# Side-chain replacements in a minibinder against an XRE-family regulator

The target is a Micromonosporaceae transcriptional regulator containing an XRE-family helix-turn-helix domain.

Target sequence: MATDDSPQAAFARFVRRAVDDAKNARGWTVNDLASETGVGRSTLFRWLAGDWHDYPELAKVQNFCAALDVPVSAAFRALNMPGRTPGMTARPSRVDKDLQVILDRLTDPTVSAAEKRHIREALRRLATRPIRKTA

Starting binder sequence: SPEDEDDQKLVSFIKSLLRNAARDPEFAEILIESPDSTMEQLIRGMSMSEENKEIAIALERYIKERLKNQ

The predicted pose of the binder on its target:
Amino acid sequence: MATDDSPQAAFARFVRRAVDDAKNARGWTVNDLASETGVGRSTLFRWLAGDWHDYPELAKVQNFCAALDVPVSAAFRALNMPGRTPGMTARPSRVDKDLQVILDRLTDPTVSAAEKRHIREALRRLATRPIRKTA
Amino acid sequence: SPEDEDDQKLVSFIKSLLRNAARDPEFAEILIESPDSTMEQLIRGMSMSEENKEIAIALERYIKERLKNQ
Repeated sequence: MATDDSPQAAFARFVRRAVDDAKNARGWTVNDLASETGVGRSTLFRWLAGDWHDYPELAKVQNFCAALDVPVSAAFRALNMPGRTPGMTARPSRVDKDLQVILDRLTDPTVSAAEKRHIREALRRLATRPIRKTA
Repeated sequence: SPEDEDDQKLVSFIKSLLRNAARDPEFAEILIESPDSTMEQLIRGMSMSEENKEIAIALERYIKERLKNQ
């Protein structure tokens, strides 16, 4: 039983859109959806109805998104997890251009396997050592 | 190769977070306020190696902290 702008209502709208797209593109029923996504029919109906209290199991959400070719980030947005502080506004930001360059190198086919290993090590180090170097 | 495909999954996920946070203030807000356990559960359900899942979890937290500290 969802209220306006609740995570339950937002996720229900996301699920309904994804389901409708699958019906239109593929002719699937809800039973077909359950079979293809691995998400049980009762779970799908609870999602559509907004009938949950704890956040949906994210492994099930990912299976749903993968089967329907929907980005997981769209599901995350629909879950509306952080809407508890309406006055707090994150600004559009440029997060670390250096991180983006490093990520590009990891998928660059001209970069050696040894260098890719060093890149993964660097990424792990970034993650385990908080760095507070800002201009 | 399987390792290259695995790295592509990691990179694609992290770039998606960066791109959406940079151009969508609502997405950035959602990411900042999301519980760490929720993001970890999402990442652990992805189809990639455990090494790259650990990196993805760590990078998601790094990005979240950078956004909080702007």

Every structure and binding effect described here was predicted by computation, and none was measured.

1. The mutant A22H/M39A/I55Q/A58L ranked lower than the starting design, which remained the running best. It had no reliable pose. In the binder's fourth helix, Ile55 had rested against target Arg120, Leu123 and Arg124, and Ala58 against Ala127, whereas Ala22 and Met39 had only grazed the target. A polar glutamine or a bulkier leucine may have disturbed that packing, but the four replacements could not be separated.

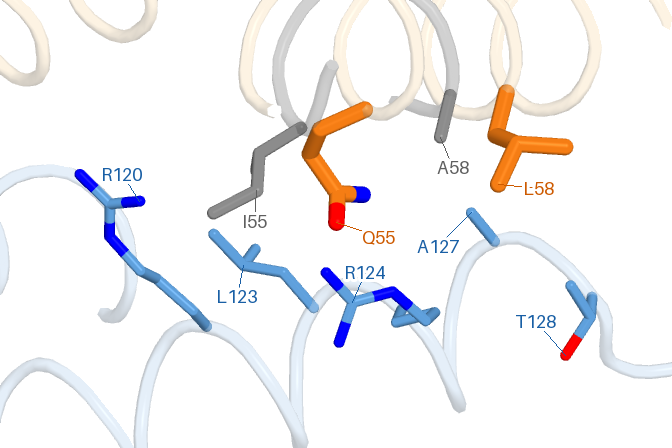
I55Q and A58L near target Arg120, Leu123, Arg124 and Ala127, with old side chains gray, new ones orange and target residues blue. The close-ups each come from a single predicted structure, whose polar contacts are dashed; the description keeps to bonds found in a majority of the models.

2. With L18Q/G45R, predicted binding improved greatly, and this mutant became the running best. In the binder's first helix, Leu18 had lain against target Leu99 and Gln100; Gln18 instead hydrogen-bonded to the backbone of Asp96. In the third helix, Arg45 reached target Asp54, where glycine had made no lasting contact. Binder Asn20 and Ala21 also gained hydrogen bonds. Either new polar side chain may have helped fix the binder's position.

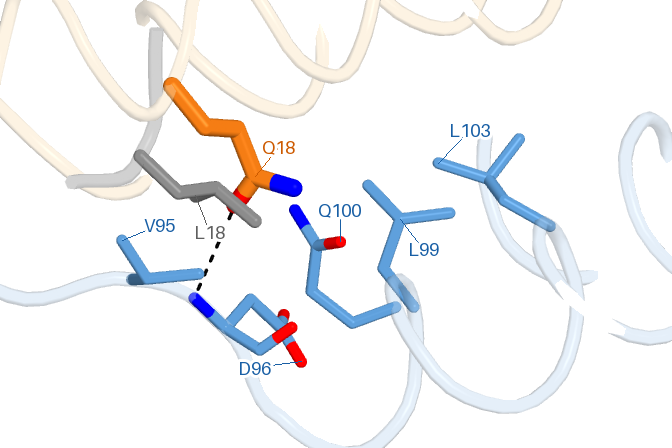
L18Q beside target Val95, Asp96, Leu99 and Gln100.

3. E29Q/R66L ranked far below the running best and was discarded. Binder Glu29, in the second helix, had formed a salt bridge with target Arg84, and Arg66, in the fourth, another with Asp96. Both replacements removed a charge, but with no dependable pose it was unclear which loss mattered.

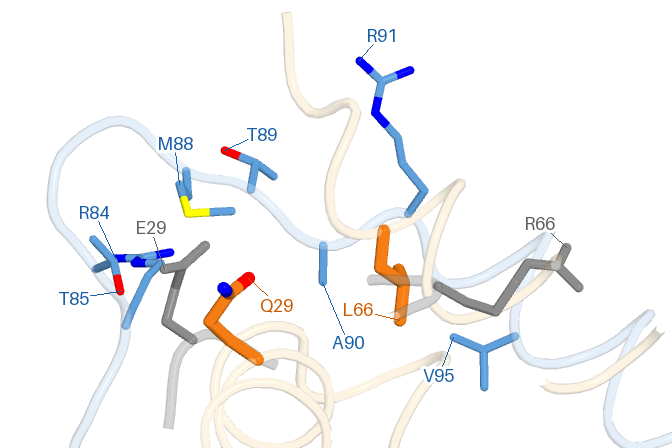
E29Q and R66L, with target Arg84, Met88, Arg91 and Val95.

4. M46Q weakened the modelled interaction and was not kept. Met46, in the binder loop after the third helix, had only brushed target Glu57 and Ala59. Gln46 packed against Glu57 and Leu58 and hydrogen-bonded to the Leu58 backbone, so the local contacts did not explain the decline. Elsewhere, binder Asn20 lost its hydrogen bond to target Gln62, which may have offset the gain.

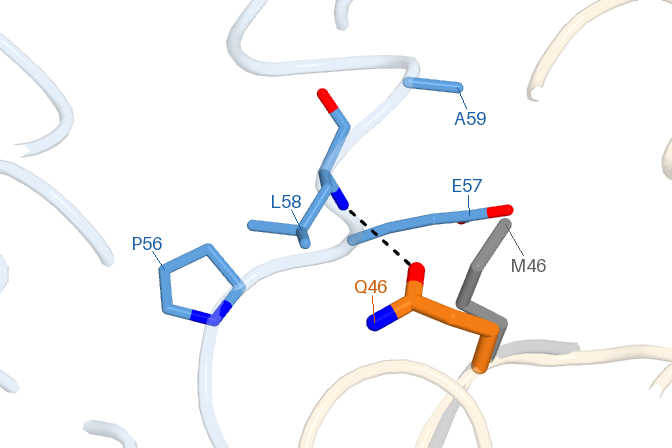
M46Q next to target Glu57, Leu58 and Ala59.

5. Predicted binding fell sharply for V11A/N69A, leaving the running best in place. Val11, in the binder's first helix, had nestled among target Leu103, Leu106 and Thr107, while Asn69, near the binder's end, had touched Lys133. The mutant could not be placed with confidence. Alanine may have been too small for the hydrophobic patch, although neither replacement was tested alone.

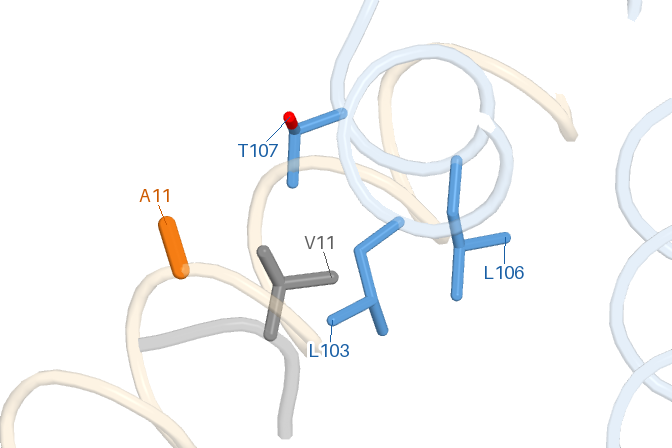
V11A overlaid on the earlier design's pose, with target Leu103, Leu106 and Thr107.

6. D7N/K15I/E26I/P35R ranked much lower and was dropped. Binder Asp7 and Lys15 in the first helix, and Glu26 in the second, had formed salt bridges with target Arg120, Asp104 and Arg77, respectively. Their neutral replacements kept none of these. In a binder loop, Arg35 also failed to preserve proline's contact with target Pro82. The combined loss of charge pairing was a plausible cause.

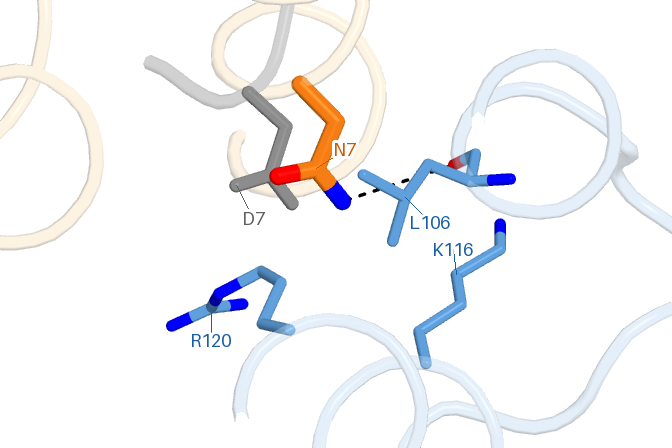
D7N near target Leu106, Lys116 and Arg120.

7. The modelled interaction became much weaker with K15R/E26D/E33S/L42F, and the running best stood. Binder Arg15 still paired with target Asp104 but lost lysine's packing on Gln100 and Leu103. The shorter Asp26 no longer bridged to target Arg77, and Ser33 traded a salt bridge with Arg84 for a hydrogen bond to its backbone. In the binder's third helix, Phe42 lost leucine's contact with target Leu58. Preserving charge or hydrophobicity apparently did not guarantee the same fit.

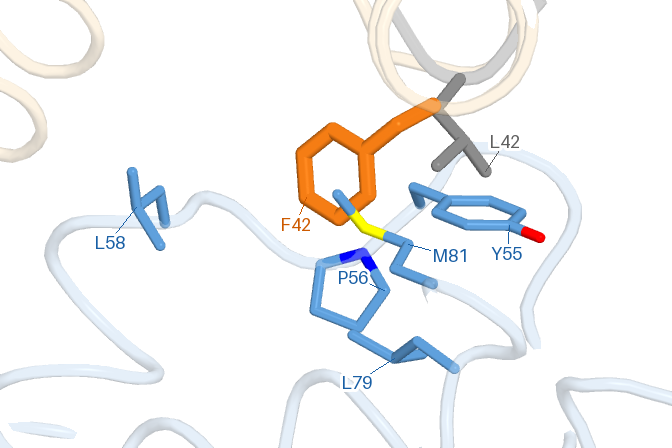
L42F among target Tyr55, Leu58 and Met81.

8. For V11L/E29Q/E33M/E65I, predicted binding was greatly reduced, so nothing was carried forward. No trustworthy pose emerged. Binder Glu29 and Glu33 had both paired with target Arg84, and the mutant removed both charges while enlarging Val11 at the Leu103 patch. Either change could have been costly. Binder Glu65 had been only marginally involved, near target Ile131.

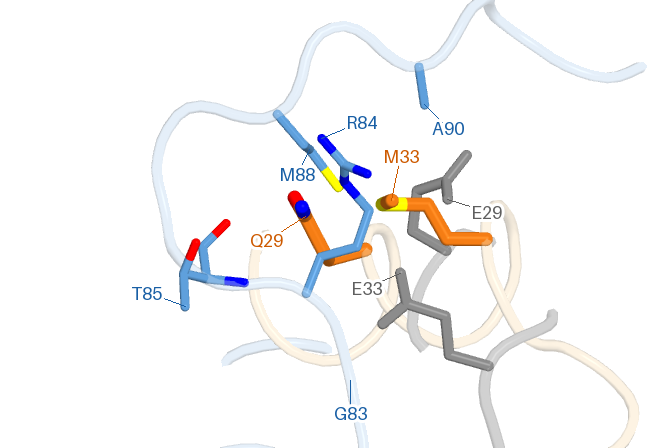
E33M and E29Q superimposed on the earlier design's pose, near target Arg84, Thr85 and Met88.

9. V11I/A22S/E26N/R66L fell far behind the running best and was set aside. Its pose was uncertain. The replacements removed the charges with which binder Glu26 and Arg66 had engaged target Arg77 and Asp96. They also altered binder Val11 and Ala22, whose backbone had hydrogen-bonded to target Ser93. Lost salt bridges offered one explanation, but no single replacement could be blamed.

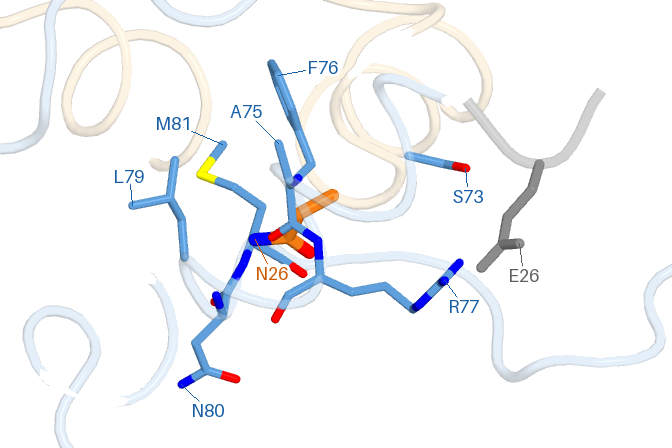
E26N laid onto the earlier design's pose, beside target Ser73, Phe76 and Arg77.

10. E29Q on its own improved predicted binding and became the running best. Binder residue 29 gave up its salt bridge with target Arg84 and settled against Met88, Thr89 and Ala90. Nearby, binder Pro25 and Glu33 gained hydrogen bonds to the backbone of target Ala90 and Thr85. The neutral amide seemed to let this target loop lie closer along the second helix. In hindsight, this pointed to R66L, or to the combination, as the problem in mutant 3.

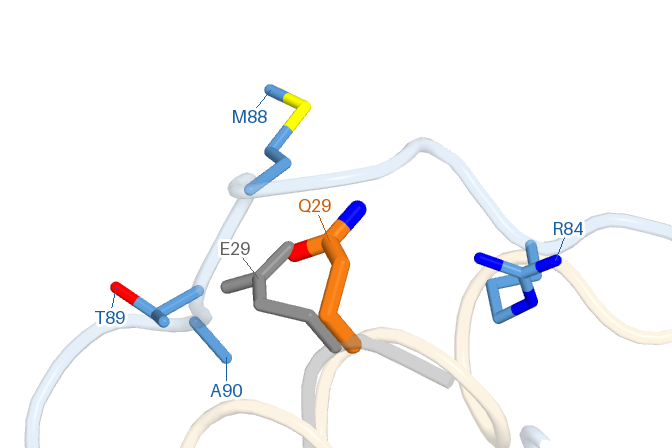
E29Q with target Arg84, Met88, Thr89 and Ala90.

11. S16D/T38I/L42M/Y62R ranked higher, and all four replacements were carried forward. In the binder's third helix, Ile38 added target Tyr55 and Met81 to threonine's contact with Pro82. Met42 kept Tyr55 and Leu58, exchanged Met81 for Pro56 and Phe76, and formed a backbone hydrogen bond with Leu58. In the fourth helix, Arg62 gave up tyrosine's hydrogen bond to target Asp96 and bonded to the backbone of Leu126 and Arg129. Binder Asp16 loosened its contact with target Gln62. Broader hydrophobic packing and arginine's hydrogen-bond donors could both have contributed.

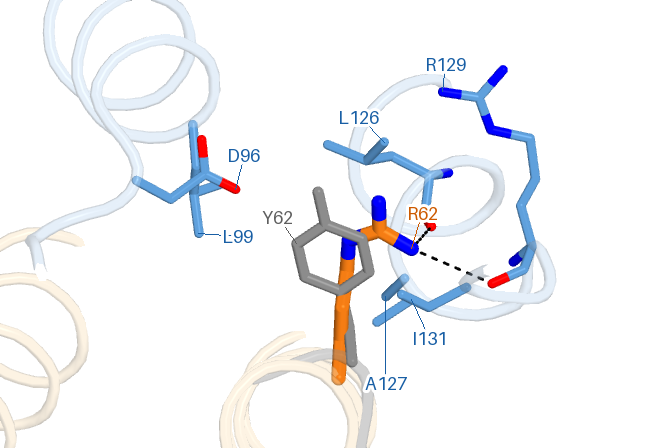
Y62R near target Asp96, Leu126, Arg129 and Ile131.

12. A21L/M42F/E51M/A58L made the modelled interaction far weaker and was not retained. The binder had no well-defined pose. Its Glu51, in the fourth helix, had bridged to target Arg120 and Arg124, which methionine cannot do. A rigid ring also replaced the flexible Met42, and leucines replaced two alanines that had skimmed target Ser93 and Ala127. Lost charge and crowding were both possible causes.

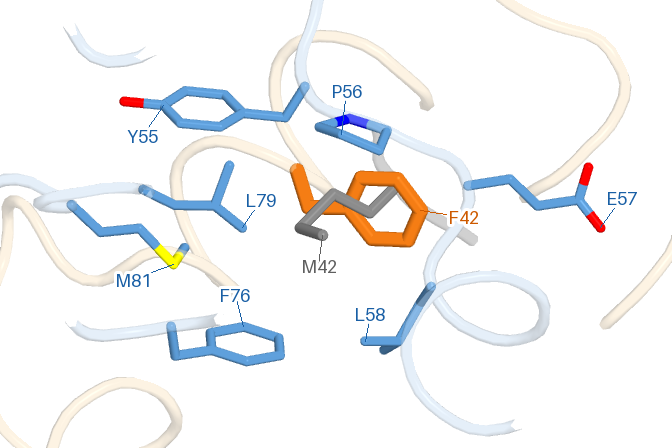
M42F overlaid on the earlier design's pose, among target Tyr55, Pro56, Leu58 and Phe76.

13. Q18P/P35L greatly reduced predicted binding, and the running best was unaffected. The binder adopted a different pose, in which its Leu35 met target Val95, Asp98, Leu99 and Ile102, whereas proline had been near Pro82. Binder Pro18 lay against target Asp96 and Leu99 without glutamine's hydrogen bond. Proline tends to disrupt helices and may have distorted the first one, though the loop replacement could also have driven the shift.

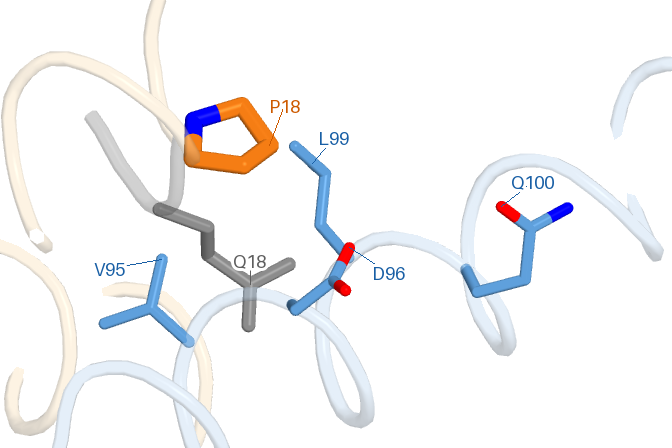
Q18P beside target Val95, Asp96 and Leu99.

14. A21V/M39F/M46Q/R66K strengthened the modelled interaction and took over as the running best. In the binder's third helix, Phe39 packed against target Leu58, Phe76 and Met81, where methionine had made only glancing contact. Gln46 hydrogen-bonded to the backbone of target Leu58 and Ala59, Lys66 preserved the salt bridge to Asp96, and Val21 stayed marginal. The ring plausibly filled a hydrophobic gap, but was not tested alone. Since M46Q had ranked lower in mutant 4, either its effect depended on its surroundings or the other replacements outweighed it.

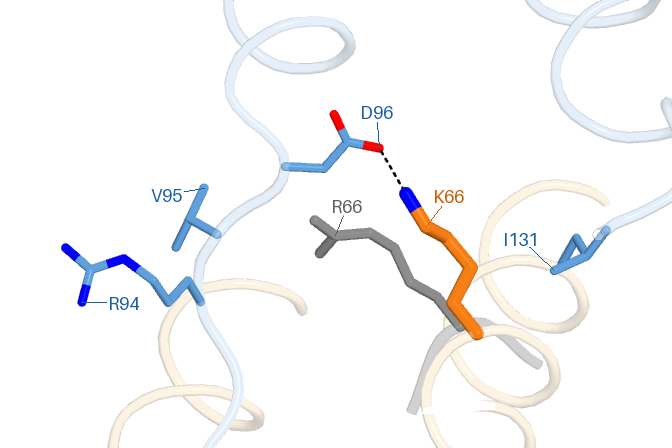
R66K near target Arg94, Asp96 and Ile131.

15. M42Y/N69L ranked well below the running best and was discarded. Binder Tyr42 gained a hydrogen bond to the backbone of target Pro56, but lost methionine's contact with Phe76 and its backbone bond with Leu58. Binder Leu69 touched target Ile131 instead of Lys133. Together with the Phe42 mutants, this suggested that a ring fitted position 42 poorly, although other replacements had always accompanied it.

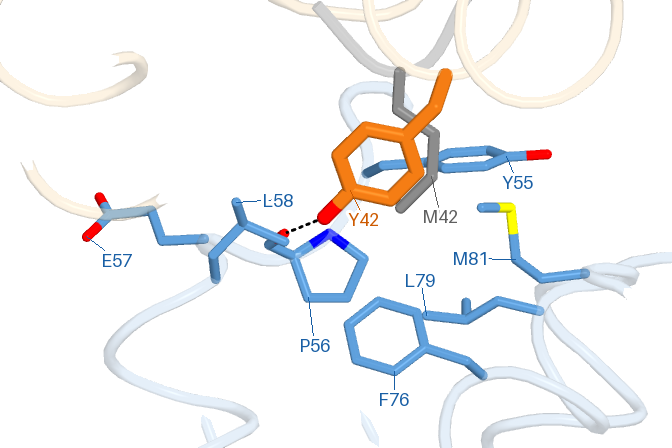
M42Y among target Tyr55, Pro56, Leu58 and Phe76.

16. Predicted binding was reduced by L17F/F27M, which was not kept. In the binder's first helix, Phe17 added packing against target Leu58 and Gln62. In the second, Met27 retained target Ser73 and Phe76 but lost the ring's contact with Val72. Binder Asp24 and Gln18 also lost hydrogen bonds to the backbone of target Val72 and Asp96. These losses may have outweighed the added contacts.

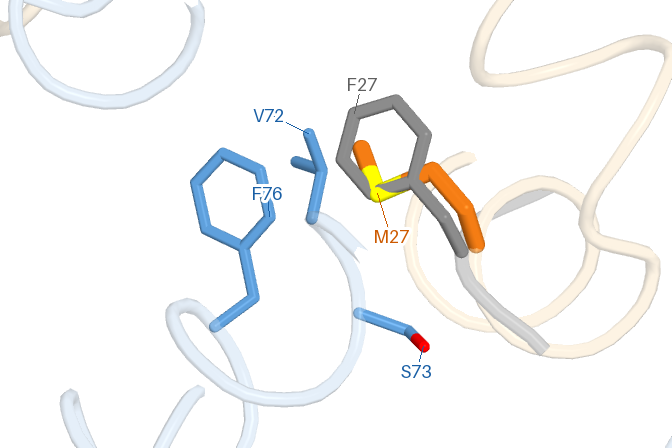
F27M against target Val72, Ser73 and Phe76.

17. P25H/M42V/R62F/Q70E ranked far lower, so the running best was retained. The short binder Val42 reached only target Leu58, losing Tyr55 and Phe76. Phe62 packed against target Leu99 and Leu126 but could not reproduce arginine's hydrogen bonds. Binder His25 and the terminal Glu70 both engaged target Arg94, while their predecessors' hydrogen bonds with Ala90 and Arg91 disappeared. The new contacts apparently did not compensate for the lost packing and backbone bonds.

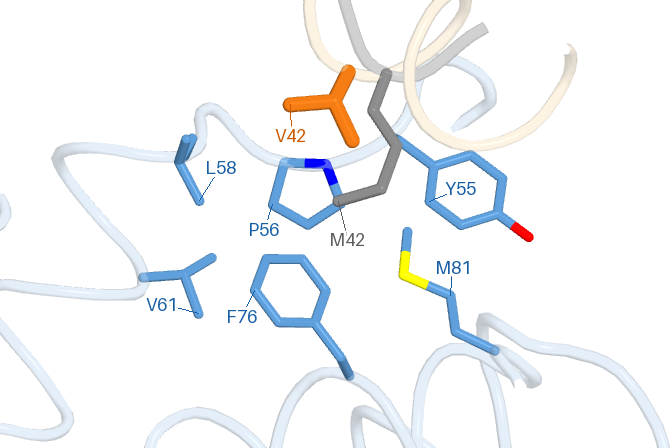
M42V near target Tyr55, Leu58 and Phe76.

18. With A28W/I30V/K66Y/L67Q, the modelled interaction was much weaker, and the mutant was dropped. In the binder's second helix, Val30 kept target Phe76 but lost isoleucine's contacts with Ser73 and Arg84. Trp28 met target Met88, while binder Pro25 and Gln29 lost their hold on Ala90, perhaps because the large ring displaced that loop. In the fourth helix, Tyr66 forfeited the salt bridge with target Asp96, although Gln67 gained a hydrogen bond to the Arg94 backbone.

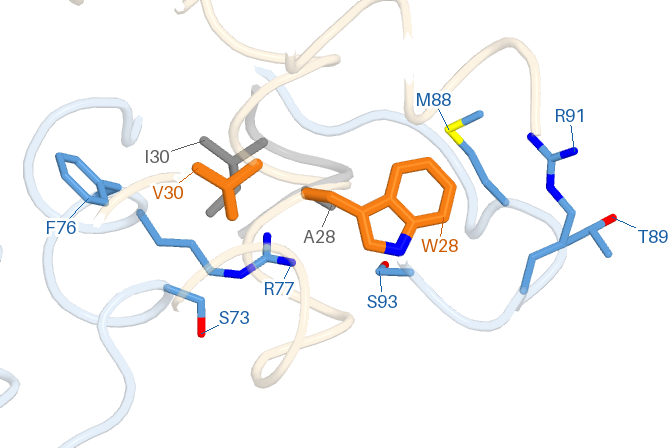
I30V and A28W, with target Ser73, Phe76 and Met88.

19. Q46L lowered predicted binding and was not adopted. Binder Leu46 still packed against target Glu57 and Ala59, but lacked the amide that had hydrogen-bonded to the backbone of Leu58 and Ala59. Those bonds therefore seemed useful in this design, even though glutamine had not improved on methionine in an earlier one.

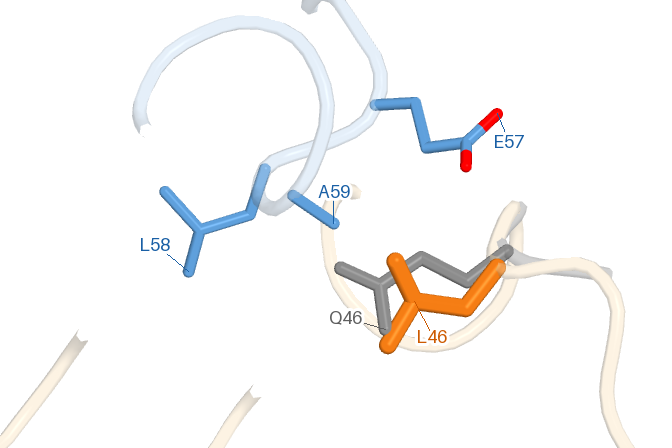
Q46L next to target Glu57, Leu58 and Ala59.

The best design overall was mutant 14, which ranked far higher than the start and had a confidently predicted interface. It carried S16D/L18Q/A21V/E29Q/T38I/M39F/L42M/G45R/M46Q/Y62R/R66K.

Final binder sequence: SPEDEDDQKLVSFIKDLQRNVARDPEFAQILIESPDSIFEQMIRRQSMSEENKEIAIALERRIKEKLKNQ

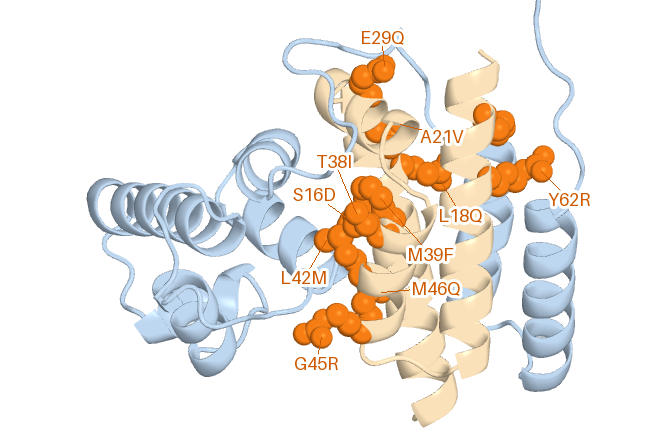
The final complex, with the target pale blue, the binder pale orange and side chains that differ from the start as orange spheres.

Against this target, the predictions favored closely fitted hydrophobic side chains. Binder Ile38, Phe39 and Met42 covered the patch formed by target Tyr55, Leu58, Phe76 and Met81, with Phe27 and Ile30 also meeting Phe76. Binder Val11 sat against target Leu103 and Leu106, and Ile55 against Leu123.

Around these patches, the predictions favored complementary charges: acidic binder residues at 7, 26 and 51 for target Arg120, Arg77 and Arg124, and basic ones at 15, 45 and 66 for Asp104, Asp54 and Asp96. Exposed target backbone suited long hydrogen-bond donors, namely binder Gln18, Gln46 and Arg62. At binder position 29, neutral glutamine was preferred to a salt-bridging glutamate.

The predictions disfavored mutants that removed the other salt bridges, resized binder Val11, placed a ring or valine at 42, put proline at 18 or had leucine at 46. Only positions 29 and 46 were tested singly, so the remaining preferences were inferred from combined replacements and their contacts.